Designing a minibinder against a bacterial Sel1 repeat protein

The target was a Sel1 repeat family protein from bacteria, possibly a single domain of it.

Target sequence: MILADYIAGEEANQRGDRQTAFQEFYAAAQKGDGRAYGKLGSMYLYGLGTKKDYHQAYIWFHMGYLTGERESERFRDAASSMMNRKEYLKAVDAAEIQRVKLNLGTEPPQQMPPKPNR

Starting binder sequence: EDEDEDEDEEIEAKRKRIIAKIKARIWSRLGKSPEAESHIDAFEDELRKLAKRVSDLDRFRQEASYLAMALFMFLFGDDDEEALEALLAAAR

All structures and binding effects described here were computed, and experiments would be needed to confirm them.

The first variant carried F43D, in helix 2 of the binder, where the phenylalanine rested against target Y46. The mutation was predicted to be strongly deleterious, and the binder could no longer be placed reliably on the target. A short, charged aspartate probably could not replace an aromatic ring in nonpolar packing, whether against the target or within the binder itself.

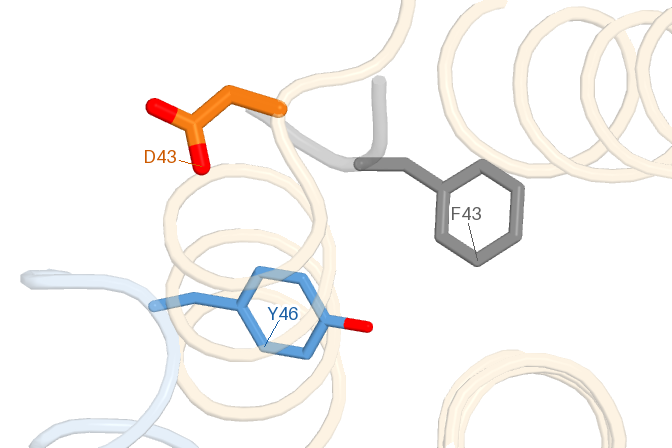
F43D near target Y46, with the variant overlaid on the parent pose, the old side chain in gray, the new one in orange and target residues in blue. Only one of the repeated predictions is pictured each time, with dashes for its possible hydrogen bonds; only those that persist from model to model count as bonds in the text.

Y66V changed a tyrosine in binder helix 3 that lay against target R74. Predicted binding was reduced. The valine touched target R74 and F75, and new polar contacts appeared elsewhere, but binder L50, E63 and L67 lost their respective contacts with target M82, S81 and A78. Removing the broad ring may have let the binder shift away from that target helix.

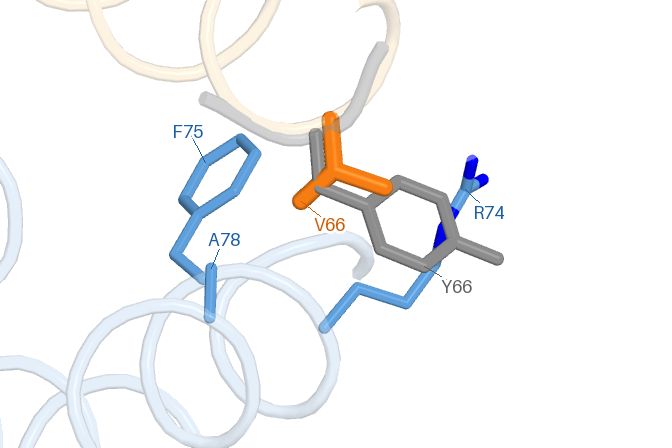
Y66V with target R74, F75 and A78.

G77W replaced a glycine in a binder loop that only grazed target K39. By the model, this variant was much less likely to bind. The tryptophan did lie against K39, while the backbone hydrogen bond between binder F74 and target N13 disappeared. Glycine permits backbone angles that other residues resist, so the loop may have needed its flexibility or its small size.

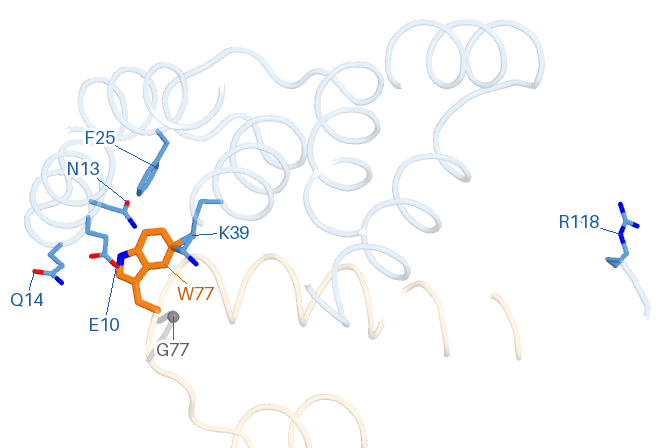
G77W with nearby target residues, including N13, F25 and K39.

F74Y added a hydroxyl to a helix 3 ring that sat among target N13, R18, K39, S42, M43 and L48 and had a backbone hydrogen bond with N13. The predicted effect was negative. The tyrosine kept most of these neighbors and formed a hydrogen bond to N13 and a backbone one with K39, but it lost R18, and binder K49 lost its hydrogen bond to target Y54. The pocket seemed to fit phenylalanine closely enough that even a hydroxyl was costly.

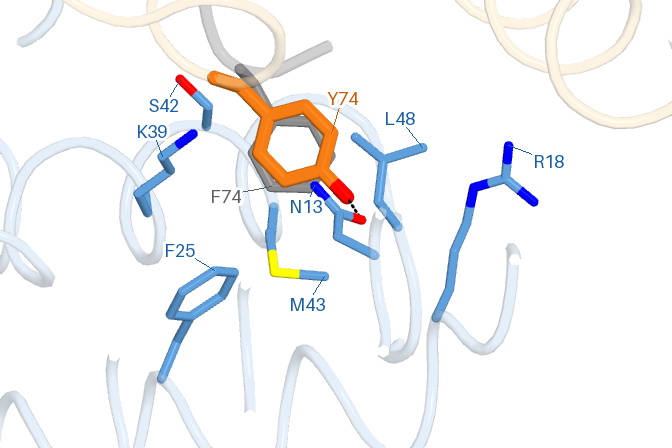
F74Y among target N13, R18, F25, K39, S42, M43 and L48.

R59A shortened a helix 3 arginine that made only glancing contact with target S81. Predicted binding was essentially unchanged. The alanine had no lasting contact with the target, and the hydrogen bonds of binder E63 to target S81 and binder F74 to target N13 were lost. Neither the arginine nor those bonds appeared essential. A tie did not displace the parent sequence, which remained the starting design.

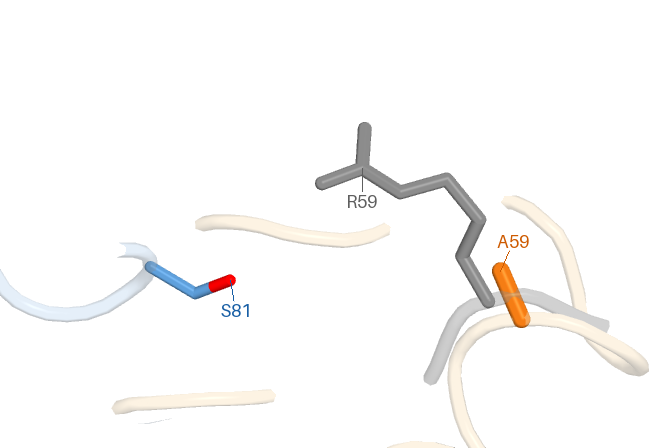
R59A beside target S81.

H39D put an acid in binder helix 2, where the histidine had brushed target R18 and L48. The mutation was predicted to be neutral. The aspartate formed a salt bridge with R18, and the backbone hydrogen bond of binder F74 moved from target N13 to K39. A salt bridge at the edge of an interface often gains little, because water already satisfies both charges, and that may have applied here.

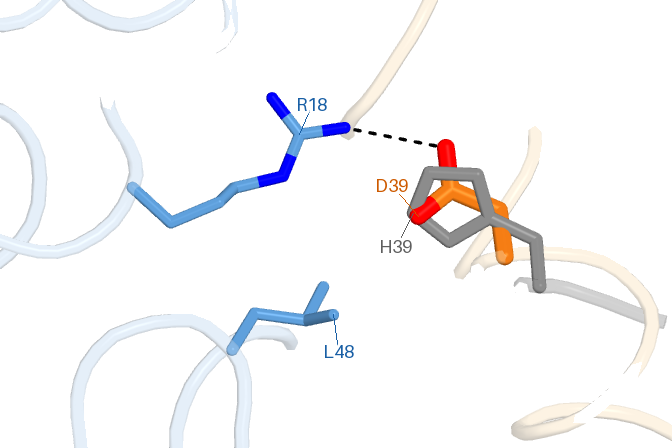
H39D with target R18 and L48.

A70R enlarged a helix 3 alanine that touched target F75 and had a backbone hydrogen bond with target S42. It was predicted to destabilize the complex severely, and no dependable binding pose emerged. Since even a methyl group reached the target here, the helix probably lay too close to leave room for a long, charged side chain.

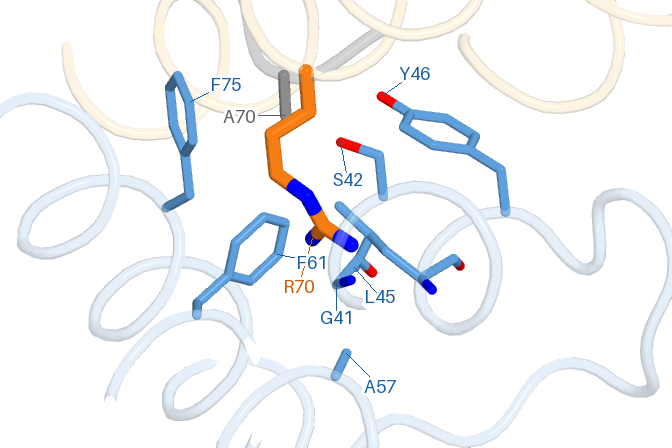
A70R overlaid on the parent pose, with target residues including S42, L45, F61 and F75.

D78Q altered a binder loop residue that had no persistent contact with the target. The predicted effect was strongly negative. The glutamine made no lasting contact either. Binder K49 and E63 lost their hydrogen bonds to target Y54 and S81, and the backbone bond of binder F74 switched from target N13 to K39. These changes did not readily explain so large an effect, although aspartate often shapes a turn and may have done so here.

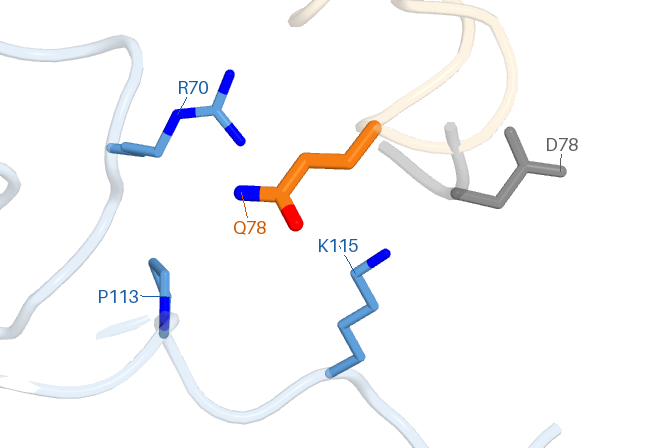
D78Q with target R70, P113 and K115, the parent binder overlaid on the variant's pose.

H39E returned to the binder histidine at the fringe of target R18 and L48, this time with a longer acid. By the model, the variant was about as likely to bind as the parent sequence. Glutamate also formed a salt bridge with R18, with no changes elsewhere. Both acids thus found the same partner without a predicted gain, suggesting a tolerant position that contributed little.

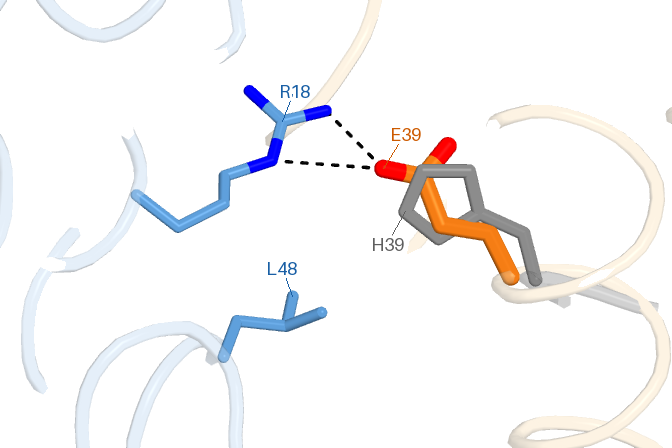
H39E with target R18 and L48.

L50A trimmed a leucine in binder helix 2 that pressed against target M82. Predicted binding was sharply reduced, leaving no trustworthy model of the complex. Leucine and methionine make a good hydrophobic pair, and alanine was probably too short to reach across. The leucine may also have supported the binder's own helical packing.

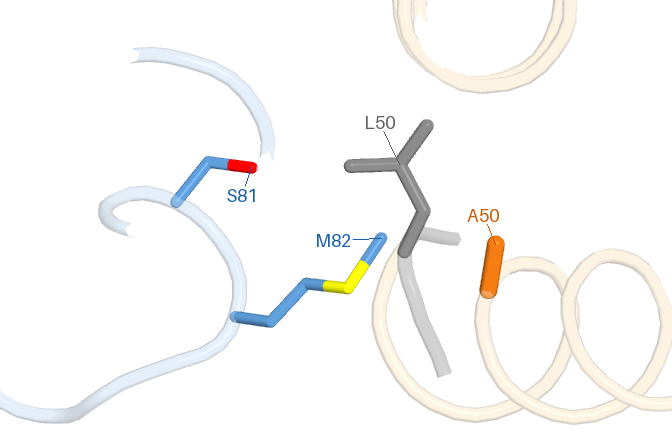
L50A with target S81 and M82.

F74W placed a larger aromatic residue at the binder position surrounded by target N13, R18, K39, S42, M43 and L48. This was predicted to be highly deleterious, and the binder found no well-defined position on the target. Together with F74Y, the result suggested a pocket with little spare room: a hydroxyl hurt, and a second ring hurt more.

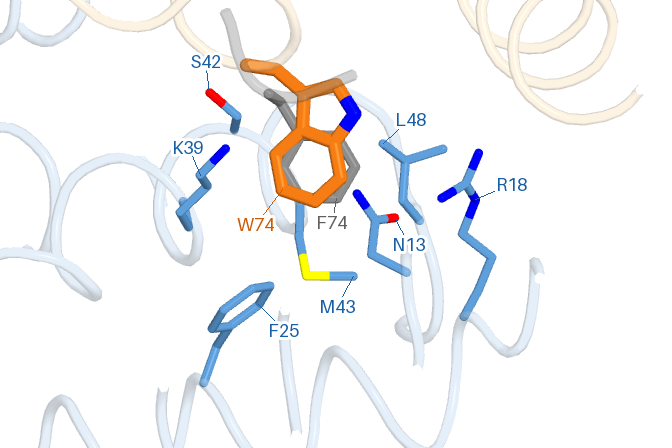
F74W among target N13, R18, F25, K39, S42, M43 and L48.

E46Y replaced a glutamate in binder helix 2 that lay against target Y46, K52 and Y54, forming a salt bridge with K52 and a hydrogen bond with Y54. The model rated the variant far less likely to bind and gave no reliable pose. Tyrosine could not supply the negative charge, and its ring was probably a poor fit for a space already bordered by target tyrosines.

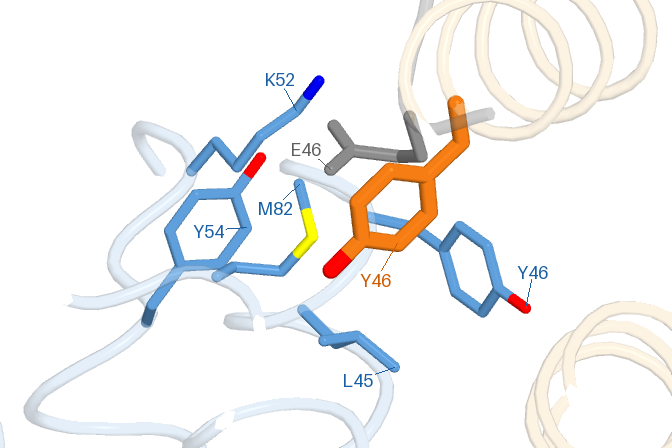
E46Y with target L45, Y46, K52, Y54 and M82.

A70Y introduced a ring at the binder alanine beside target S42 and F75. The predicted effect was again strongly negative, with the binder's placement left uncertain. An aromatic residue might seem a natural partner for F75, but tyrosine fared as poorly as arginine. When two chemically different large residues both fail, lack of space is the simplest inference.

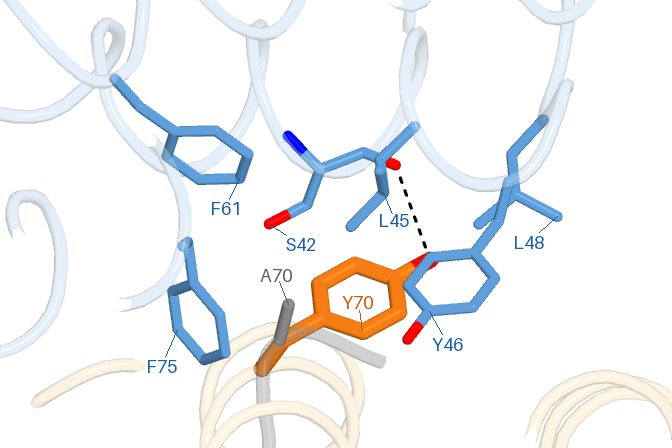
A70Y with target S42, L45, Y46, L48, F61 and F75.

L67F changed a leucine in binder helix 3 that touched target L45 and A78 and had a backbone hydrogen bond with target Y46. Predicted binding was improved, and this variant became the parent sequence. The phenylalanine kept those interactions and also reached target M82, probably filling a hydrophobic hollow more completely. Elsewhere, binder F43 lost contact with target Y46, binder K49 lost its hydrogen bond to target Y54, and the backbone bond of binder F74 moved from target N13 to K39. The loss at F43 hinted that F43D had done more harm than simply removing a contact.

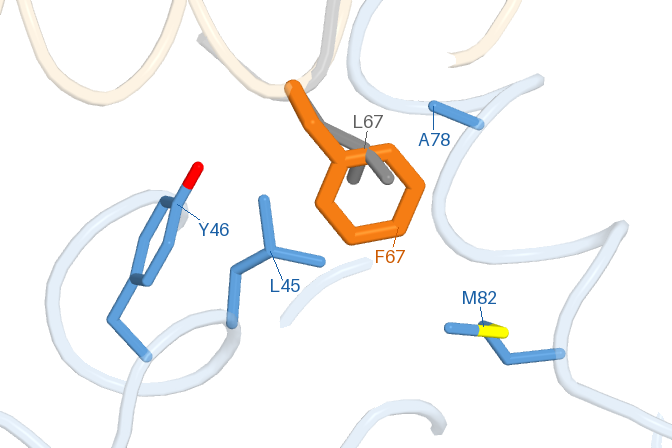
L67F with target L45, Y46, A78 and M82.

F67H exchanged the binder's new phenylalanine, now nestled against target L45, A78 and M82, for histidine. Relative to the new parent sequence, the mutation was predicted to destabilize the complex greatly, and no convincing pose remained. Histidine is aromatic but smaller and much more polar. Since leucine and phenylalanine were both accommodated, this site apparently required hydrophobicity more than a ring.

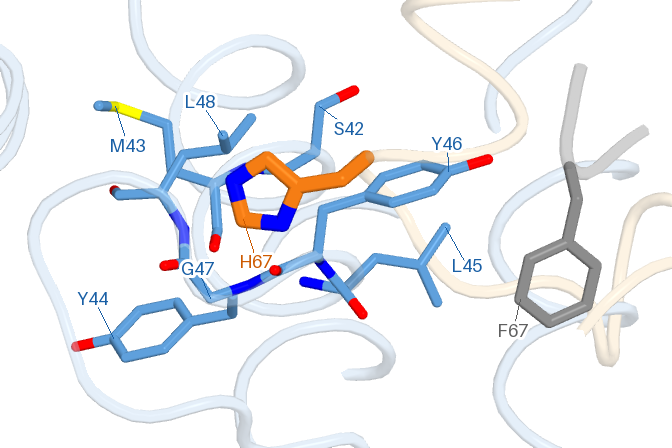
F67H overlaid on the parent pose, with target residues S42 through L48.

Y66E substituted an acid for the binder tyrosine lying along target R74. Predicted binding fell steeply, and the complex could not be modelled with confidence. Pairing glutamate with arginine might look attractive, but the tyrosine probably served as a broad surface for the arginine to lie on. That reading fitted the series, in which nonpolar valine was a poorer substitute and charged glutamate a much poorer one.

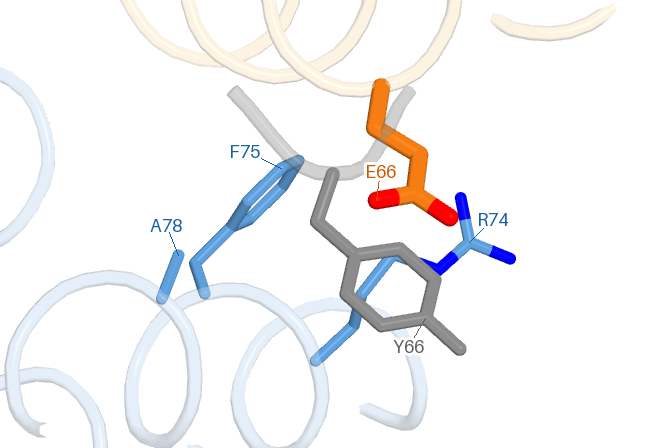
Y66E with target R74, F75 and A78.

E46W put tryptophan in place of the binder glutamate that engaged target Y46, K52 and Y54. It was predicted to be very deleterious, and the binding mode was left unresolved. As with E46Y, the mutation both removed a carboxylate and added bulk, so the two variants could not show which mattered more.

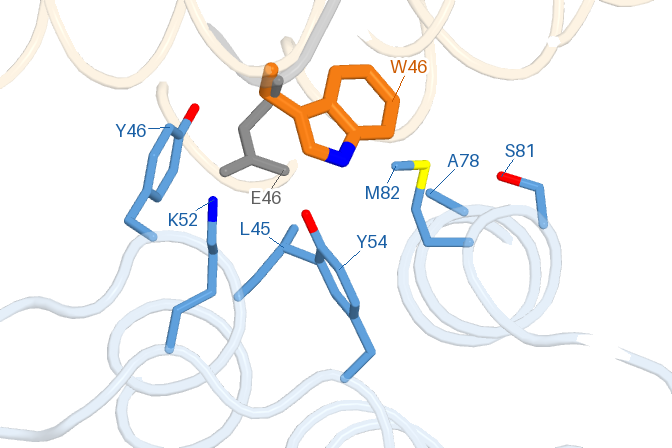
E46W with target residues including Y46, K52, Y54 and M82.

A42L enlarged an alanine in binder helix 2 that just reached target Y46. The variant was much less likely to bind, by the model. The leucine made only faint contact with target Y46 and L48, and nothing else changed in the contacts, so they did not explain the result. Crowding of the binder's own helices was one possibility.

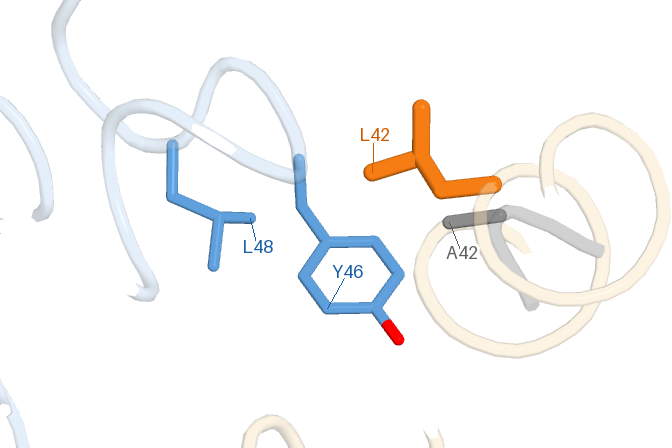
A42L with target Y46 and L48.

M69N replaced a methionine in binder helix 3 that lay against target E71 and F75. The mutation was predicted to be beneficial and was kept in the parent sequence alongside L67F. The asparagine still touched F75 but no longer E71. Binder E81, in helix 4, gained a salt bridge with target R74, while binder D79 came close to the like charge of target E71. A shorter, polar side chain may have suited this partly charged surface and let the neighboring segment settle closer, though the contacts gave mixed evidence.

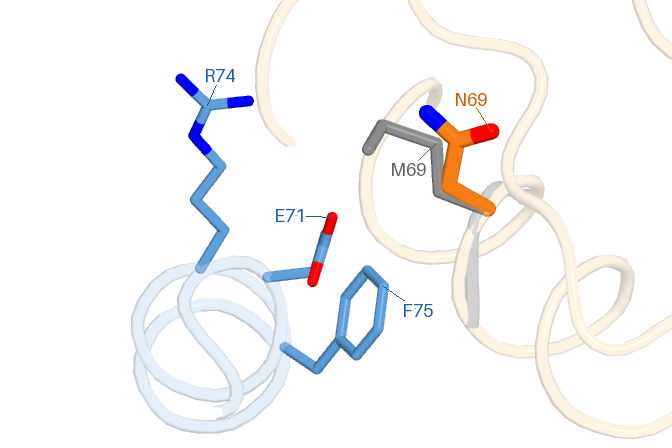
M69N with target E71, R74 and F75.

The best design overall therefore carried L67F and M69N. By the model it was far more likely to bind than the starting design, and its interface was predicted with confidence.

Final binder sequence: EDEDEDEDEEIEAKRKRIIAKIKARIWSRLGKSPEAESHIDAFEDELRKLAKRVSDLDRFRQEASYFANALFMFLFGDDDEEALEALLAAAR

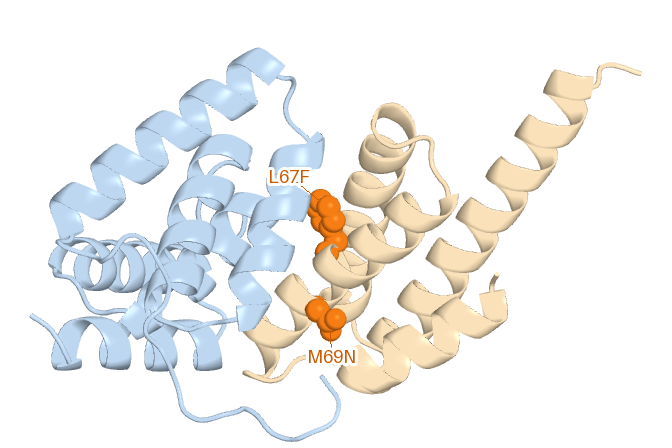
The final complex, with the target in pale blue, the binder in pale orange and the side chains that differ from the start as orange spheres.

The predictions favored a binder that laid helix 3 closely along the target, with side chains matched to the available space. Binder position 67 did best with phenylalanine against target L45, A78 and M82. Position 74 preferred phenylalanine to larger rings in the pocket formed by target N13, K39, S42, M43 and L48. Between them, position 70 needed to stay small beside target S42 and F75. Position 66 favored tyrosine along target R74, and position 69 favored asparagine over methionine next to target F75. Binder L71 and M73 also touched target Y46 and F75, respectively, but were never varied.

On binder helix 2, the predictions favored glutamate at position 46 for target K52 and Y54, and leucine at position 50 for target M82. They also favored keeping binder A42, F43, G77 and D78, although these had little or no direct contact with the target. Binder positions 39 and 59 tolerated the mutations tried, and a salt bridge from position 39 to target R18 brought no predicted gain. The changes to avoid were added bulk at binder positions 42, 46, 70, 74 and 77, a polar ring at 67, an acid at 43 or 66, and shortened side chains at 50 or 66.